User: EthD domain-containing protein offers a site where nonpolar side chains on helices and strands lie among charged and polar ones. How can a minibinder suit both kinds of surface at once?

The target sequence: MPFTIAAFVTRKPEISPADFEAAYESTHIPALKEAVGDAYPQTVARYYVRRAKSDPQGLTPLSFTGSEETFGYDLVSHLTFADEPAALEFQKKYAEAKESLAANVAGFAQLENFRVIAFKDAITN

The starting binder: SEEEKEKKLARVQKKLHKKQEKVRAKMRKANAEGGKEGEKEISKLAVKLLALFDALMGFLLRLR

Structure prediction before any mutation:
């Protein structure tokens, strides 16, 4: 049975959305791959919040039902594992590298807002 | 029993969530203070927060 978690990440206010995405993709993702090796999830999807073109600074989220105060995240990342044993192996490897991974991510993410939740299997049509 | 496993998971989850919230509150304070001391405190607290998340995930997956 597949096992899915989602991580919700907020950029530090002094880091632009573009710089946050660049840092997450160019530093965190490679560091995570190195830290967990073969335990890397089947998929690690990153959904960065789209910015409204009406804001020349590119800071306003393109929100259809609220405001930045309502949607306080800049990234939702879905990590999908083949099964629970695969997720456990990932957790073990992650734990071995948590100090370096945390130190890196803390440089561009506001970790007091960091949240992770497990999902049931996706239902699609 | 499955009931005993569920009760144990709930107690551990509640305890770890409380610890996480305490760490988050300290991180907010460190961010508000800023400077080199604030940055050092944030780095230390980030490790603690991720360790608490990791411990709960590991406990949940092993208990099942």

Advisor: That depends on the size, shape and charge of the side chains along the binder's two helices. All structures and binding effects here are computed predictions, not measurements. Each mutant is made from the best design so far and compared with it.

User: Binder Ala46, in the second helix, only grazes target Ala102, Ala106 and Leu111. True or false: the Ala46→Trp mutant and the starting design bind about equally?

Advisor: False; the mutant is predicted to bind worse, so Ala46 stays. No reliable bound structure emerges, which leaves crowding by the large indole ring as only a guess.

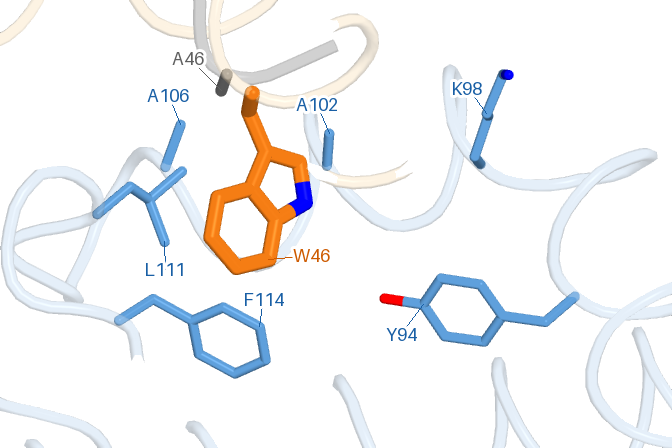
Ala46→Trp, with the old side chain gray, the new one orange, and target residues including Ala102, Ala106 and Leu111 blue. Each close-up shows one of several predicted models, with close polar atoms joined by dashes; the description keeps to bonds found in a majority of the models.

User: Further along that helix, Phe53 rests against Val116 on a target strand. How is binding affected by Phe53→Val?

Advisor: Positively, by prediction, and Val53 is carried forward. It still meets Val116, while binder Met57 shifts from target Ala87 to target Ile5 and binder Asp54 loses a backbone hydrogen bond to target Gln91. A smaller side chain may let the helix settle more comfortably.

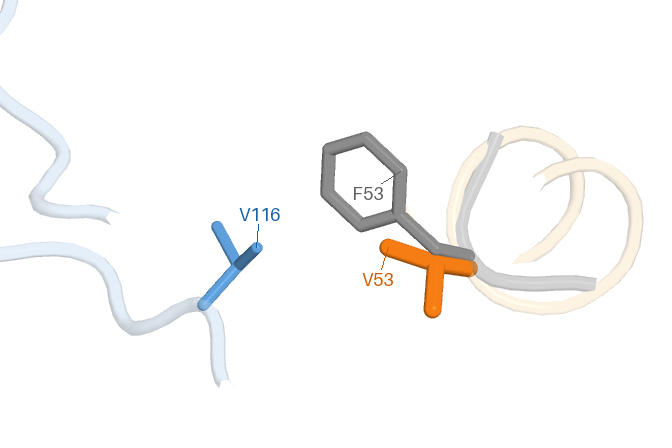
Phe53→Val beside target Val116.

User: Asn31, in the binder's first helix, hydrogen-bonds to target Glu112. Would Asn31→Arg bind better or worse than the best design so far?

Advisor: Far better, as modelled, so Arg31 is kept. It forms a salt bridge with Glu112 and lies against both that residue and target Gln110. Binder Arg28 gains hydrogen bonds to target Asn113 and the Glu112 backbone, and binder Asp54 regains its backbone bond. Together these probably outweigh the repulsion from nearby target Lys12.

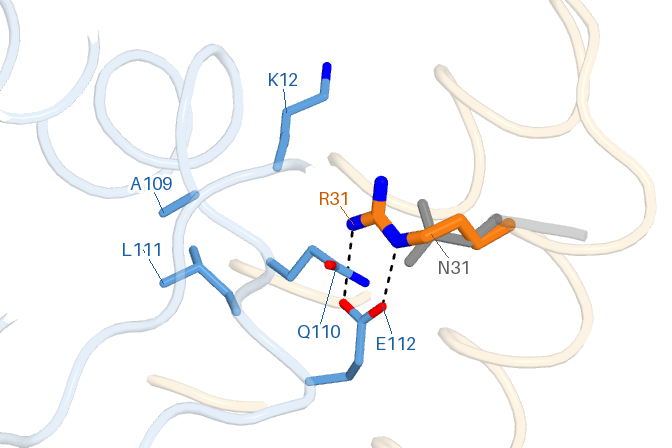
Asn31→Arg with target Lys12, Gln110 and Glu112.

User: Binder Arg28 makes those bonds close to target Arg115, while binder Leu49 just brushes target Leu111 and Glu112. Would Arg28→His with Leu49→Met be worth keeping?

Advisor: No, predicted binding declines. His28 touches Glu112 without the hydrogen bonds, Met49 hardly reaches Leu111, and binder Arg24 loses its bond to the target Phe114 backbone. Histidine's shorter reach is a plausible cause, but the two replacements cannot be judged separately.

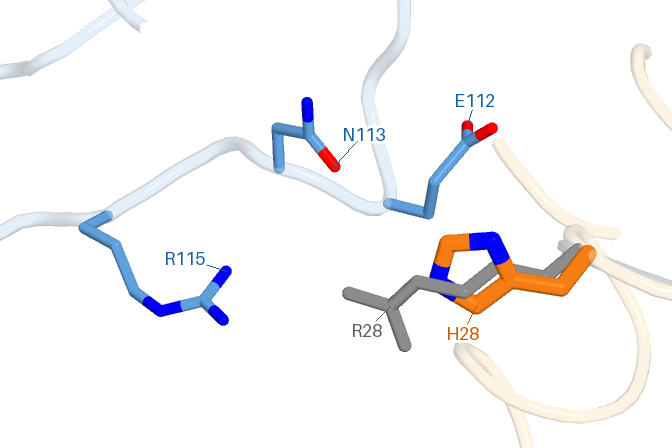
Arg28→His with target Glu112, Asn113 and Arg115.

User: Binder Asp54, in the second helix, has a backbone hydrogen bond to target Gln91 and sits against target Tyr94 and Ala95. Could Asp54→Thr weaken the interaction?

Advisor: Unlikely; it is expected to strengthen it, and Thr54 is adopted. The backbone bond and the Tyr94 contact persist. A carboxylate is costly to strip of water, so neutral threonine may suit this rather nonpolar patch better.

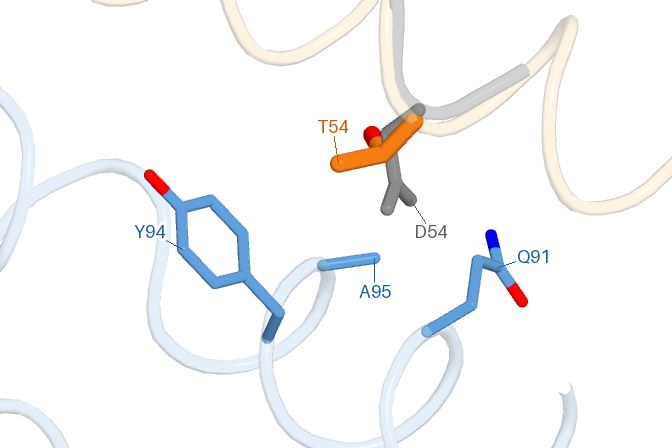
Asp54→Thr with target Gln91, Tyr94 and Ala95.

User: One turn earlier, binder Ala51 contacts target Lys98. Give a verdict on Ala51→Leu: tighter, looser or the same?

Advisor: Looser, in the prediction, so Ala51 remains. Leucine meets the same lysine and finds no new partner, suggesting that its extra bulk is awkward to accommodate.

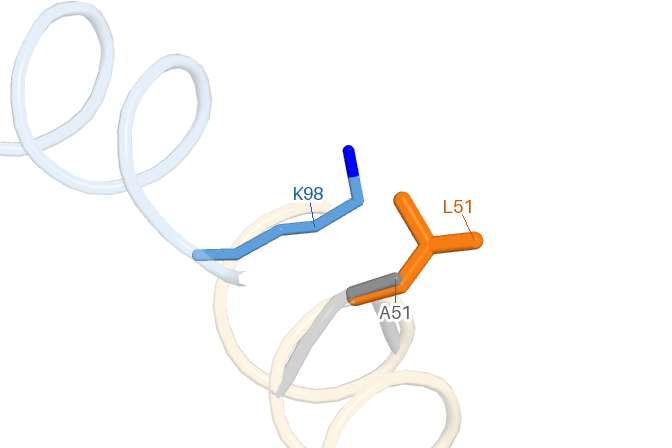
Ala51→Leu beside target Lys98.

User: Binder Val53 now makes only glancing contact with target Val116. True or false: Val53→Ile binds about as well as the best design so far?

Advisor: True, the two are predicted to bind about equally, and Val53 stays. Isoleucine reaches target Phe114, so there seems to be room for another carbon, though little reward for it.

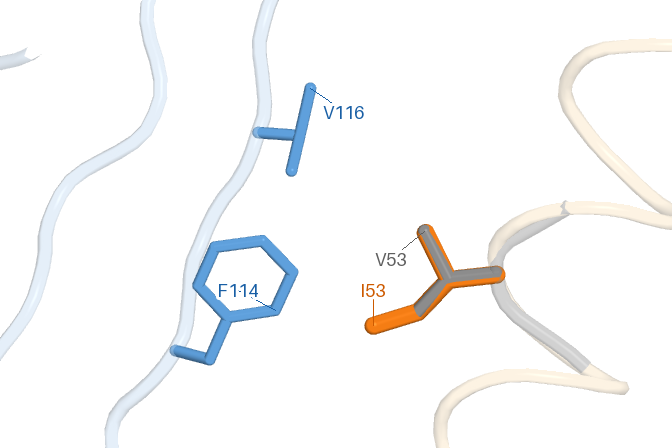
Val53→Ile with target Phe114 and Val116.

User: Leu50, midway along the binder's second helix, nestles among target Tyr94, Ala102 and Phe114. What does Leu50→Glu do to binding?

Advisor: It greatly weakens predicted binding, so Leu50 is retained. Glutamate hydrogen-bonds to Tyr94 and still touches Ala102 and Phe114, and binder Glu39 gains a salt bridge to target Lys12. These contacts probably cannot repay the cost of putting a charge in hydrophobic surroundings.

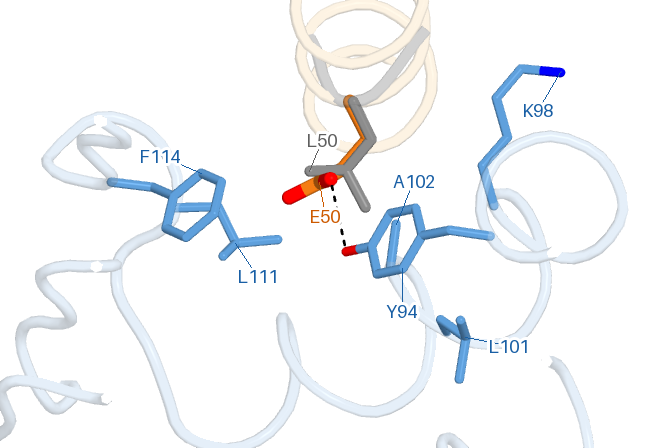
Leu50→Glu among target residues including Tyr94, Ala102 and Phe114.

User: With that leucine still against the same partners, would Leu50→Tyr bind better or worse?

Advisor: Neither; computed binding is about the same, and leucine stays. Tyrosine keeps those partners and adds target Leu101 and Leu111, while binder Arg28 loses its bond to the target Glu112 backbone. The patch apparently accepts a larger uncharged side chain, but broader contact need not bring a gain.

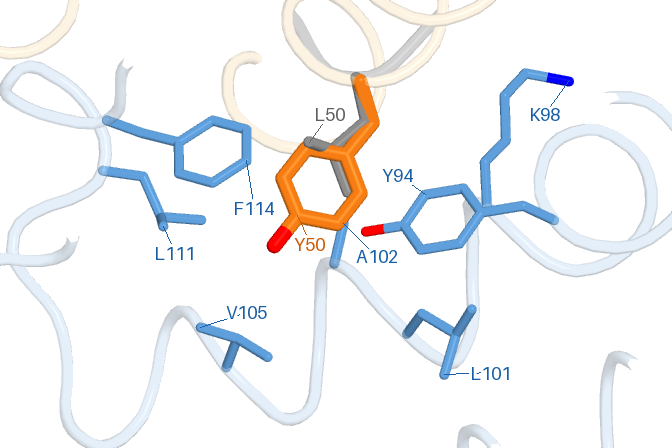
Leu50→Tyr among target residues including Tyr94, Leu101, Leu111 and Phe114.

User: Binder Ala55, also in the second helix, scarcely reaches target Gln91. Would Ala55→His be worth adopting?

Advisor: Not especially; modelled binding barely changes, so Ala55 remains. Histidine is just as marginal to Gln91, as would fit a position at the edge of the interface.

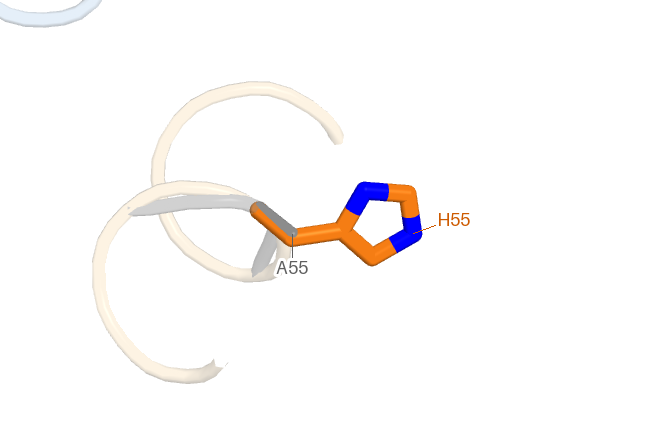
Ala55→His, with no target residue near enough to be drawn.

User: Arg24, in the binder's first helix, lies along target Glu112 and the like-charged Arg115, and hydrogen-bonds to the target Phe114 backbone. Could Arg24→Leu weaken binding?

Advisor: Yes, it is predicted to, and Arg24 stays. Leucine keeps only the Glu112 contact. Binder Arg28 also loses its bond to the Glu112 backbone, and binder Leu50 parts from Phe114. Arginine's reach and hydrogen bonding seem worth more than relief from repulsion.

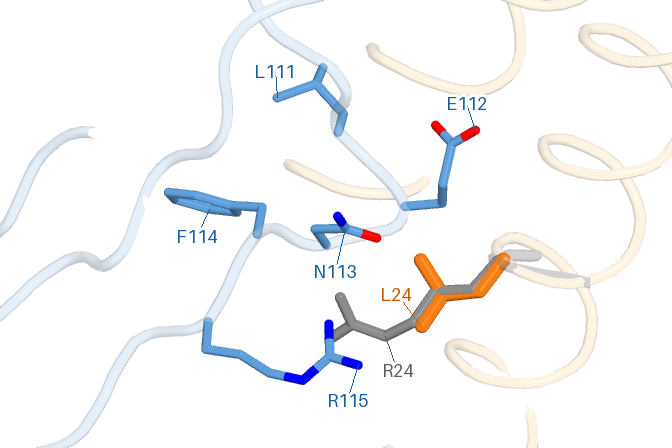
Arg24→Leu with target Glu112, Phe114 and Arg115.

User: Binder Leu49, within the second helix, lightly brushes target Leu111. Is Leu49→Pro tighter, looser or the same?

Advisor: Looser, as computed, so Leu49 is kept. Proline sits against Leu111 and its neighbours gain contacts, but binder Arg24 loses its bond to the target Phe114 backbone. Lacking an amide hydrogen, proline may distort the helix and shift the fit.

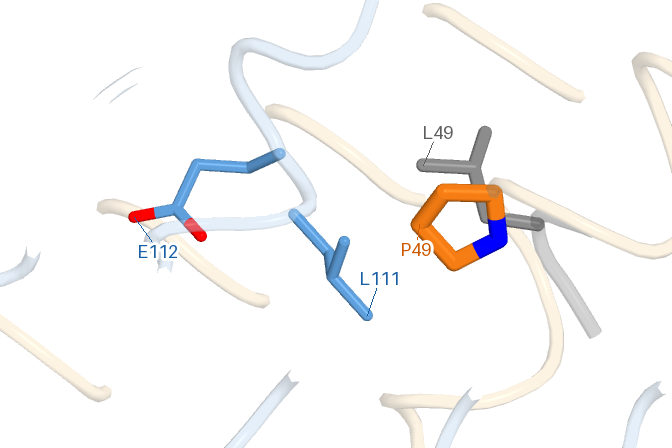
Leu49→Pro with target Leu111 and Glu112.

User: Binder Gly58, late in that helix, skims target Leu88 and Gln91. True or false: Gly58→Thr leaves binding about equal?

Advisor: False; the mutant is expected to bind worse, and Gly58 stays. Threonine skims the same residues, while binder Ala46 and Thr54 gain contact with target Leu111 and Ala95, respectively. The contacts do not explain the decline.

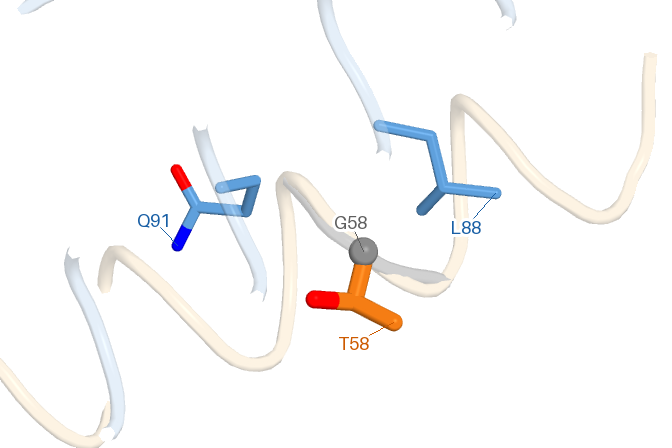
Gly58→Thr with target Leu88 and Gln91.

User: Met27, in the binder's first helix, leans on target Leu111 and Glu112. How does Met27→Ala affect binding?

Advisor: Negatively, by prediction, so Met27 remains. Alanine keeps Glu112 but loses Leu111, and binder Arg31 fits less closely against Glu112. Although binder Ala46 picks up Leu111, methionine's long nonpolar chain probably covers it better.

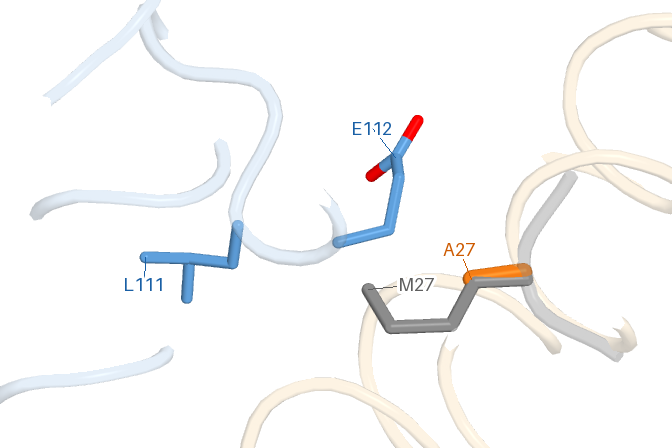
Met27→Ala with target Leu111 and Glu112.

User: In the second helix, binder Ala51 still rests against target Lys98. Would the Ala51→Ser mutant bind better or worse than the best design so far?

Advisor: Neither; it is predicted to bind about as well, and Ala51 stays. Serine keeps the Lys98 contact. Set beside the leucine result, this suggests that small size matters more here than polarity.

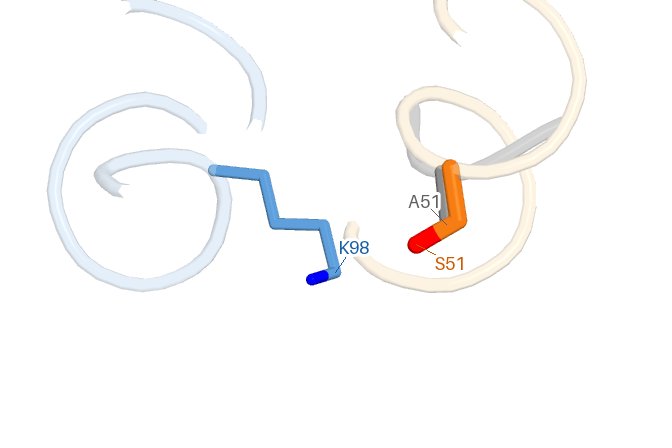
Ala51→Ser beside target Lys98.

User: Back at binder Met27, against target Leu111 and Glu112, would Met27→Arg be worth keeping?

Advisor: No, modelled binding falls sharply, and methionine stays. The mutant cannot be placed on the target with any certainty, so its contacts are unknown. A charged group may be unwelcome beside Leu111, even with Glu112 nearby.

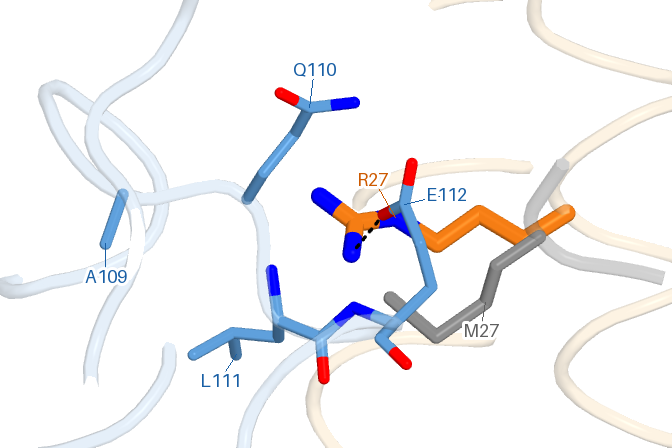
Met27→Arg with target Ala109, Gln110, Leu111 and Glu112.

User: Met57, toward the end of the binder's second helix, currently lies against target Ala87 and Gln91. Could Met57→His weaken the interaction?

Advisor: Yes, and the predicted loss is large, so Met57 is retained. Histidine keeps Gln91 but loses Ala87. Elsewhere, binder Thr54 gains contact with target Ala95, and binder Arg31 sits less snugly on target Glu112. A rigid, polar ring probably follows this surface less well than a flexible, nonpolar chain.

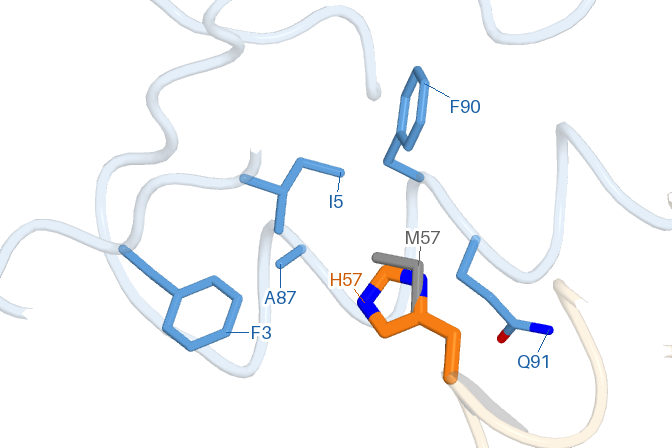
Met57→His among target residues including Ile5, Ala87 and Gln91.

User: Binder Glu33, in the first helix, has no lasting contact with the target, and binder Val53 only grazes target Val116. What is the verdict on Glu33→Ala together with Val53→Ile: tighter, looser or the same?

Advisor: About the same, as computed, so neither replacement is carried forward. Ala33 also finds no regular partner, and Ile53 again reaches target Phe114. Since Val53→Ile alone makes little difference, the charge at binder position 33 appears to matter little too.

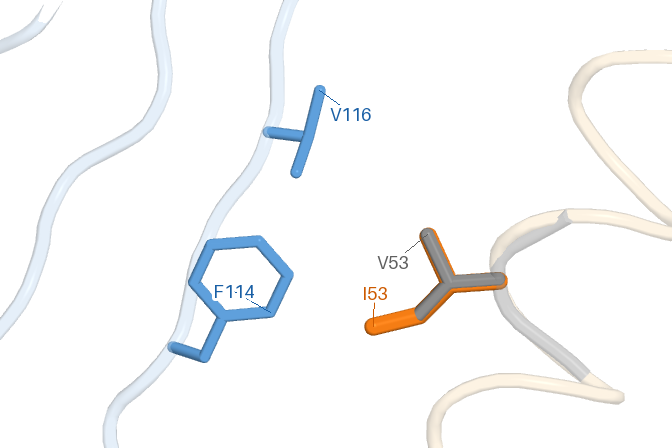
Val53→Ile with target Phe114 and Val116.

User: Ser43 and Leu60 lie toward opposite ends of the binder's second helix, and neither touches the target consistently. True or false: the mutant with Ser43→Val and Leu60→Tyr binds about as well as the best design so far?

Advisor: False; it is predicted to bind better, and both replacements are kept. Val43 meets target Ala103, and Tyr60 rests against Phe3 on a target strand. Binder Val53 closes up on target Val116, while binder Arg28 loses its bond to the target Glu112 backbone. Extending nonpolar contact along the helix may account for the gain, but neither replacement can be credited alone.

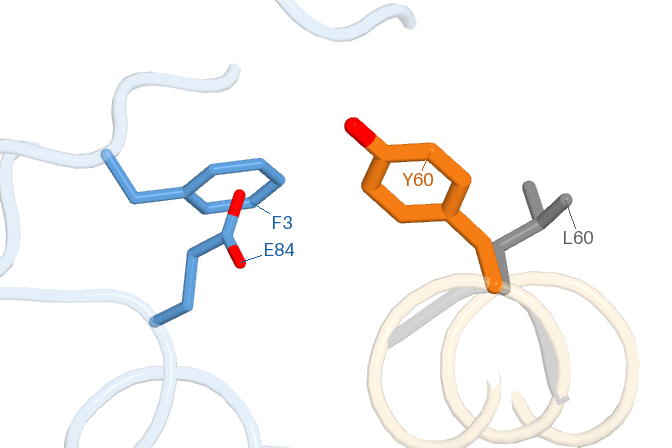
Leu60→Tyr with target Phe3 and Glu84.

User: Which design ranks highest overall?

Advisor: The one combining Asn31→Arg, Ser43→Val, Phe53→Val, Asp54→Thr and Leu60→Tyr. It is predicted to bind far better than the starting design, and its interface is modelled with confidence.

Its sequence: SEEEKEKKLARVQKKLHKKQEKVRAKMRKARAEGGKEGEKEIVKLAVKLLALVTALMGFYLRLR

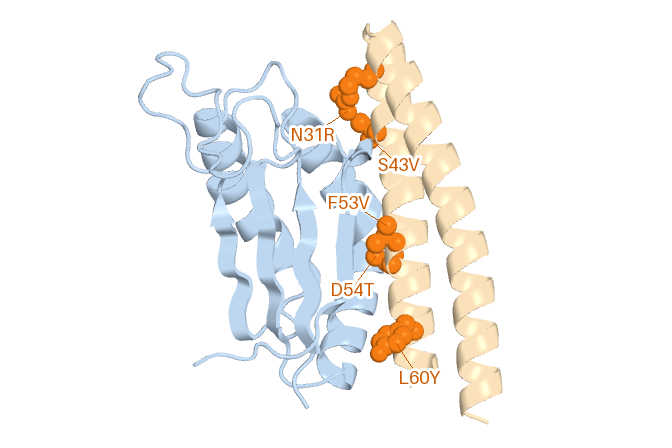
The whole final complex, with the target pale blue, the binder pale orange, and side chains that differ from the start as orange spheres.

User: What does this target want from a binder?

Advisor: On the binder's first helix, the predictions favor long hydrogen-bonding side chains around a nonpolar one. Arg31 pairs with target Glu112, Arg24 bonds to the target backbone at Glu112 and Phe114, and Met27 covers target Leu111. Binder Arg28 also lies against Glu112, though its own contribution is not isolated.

On the second helix, they favor a largely uncharged face. That means leucine or tyrosine at position 50 against target Tyr94, Ala102 and Phe114, valine or isoleucine over phenylalanine at 53, threonine over aspartate at 54, and methionine at 57. Binder Val43 and Tyr60 are favored as a pair, while Leu61, never varied, contacts target Phe3, Glu84, Ala87 and Leu88. Small residues fare best at binder positions 46, 51 and 58.

The predictions argue against adding much bulk at those small positions, putting a charge at binder position 27 or 50, shortening Arg24 or Met27, placing histidine at 57, or interrupting the second helix with proline.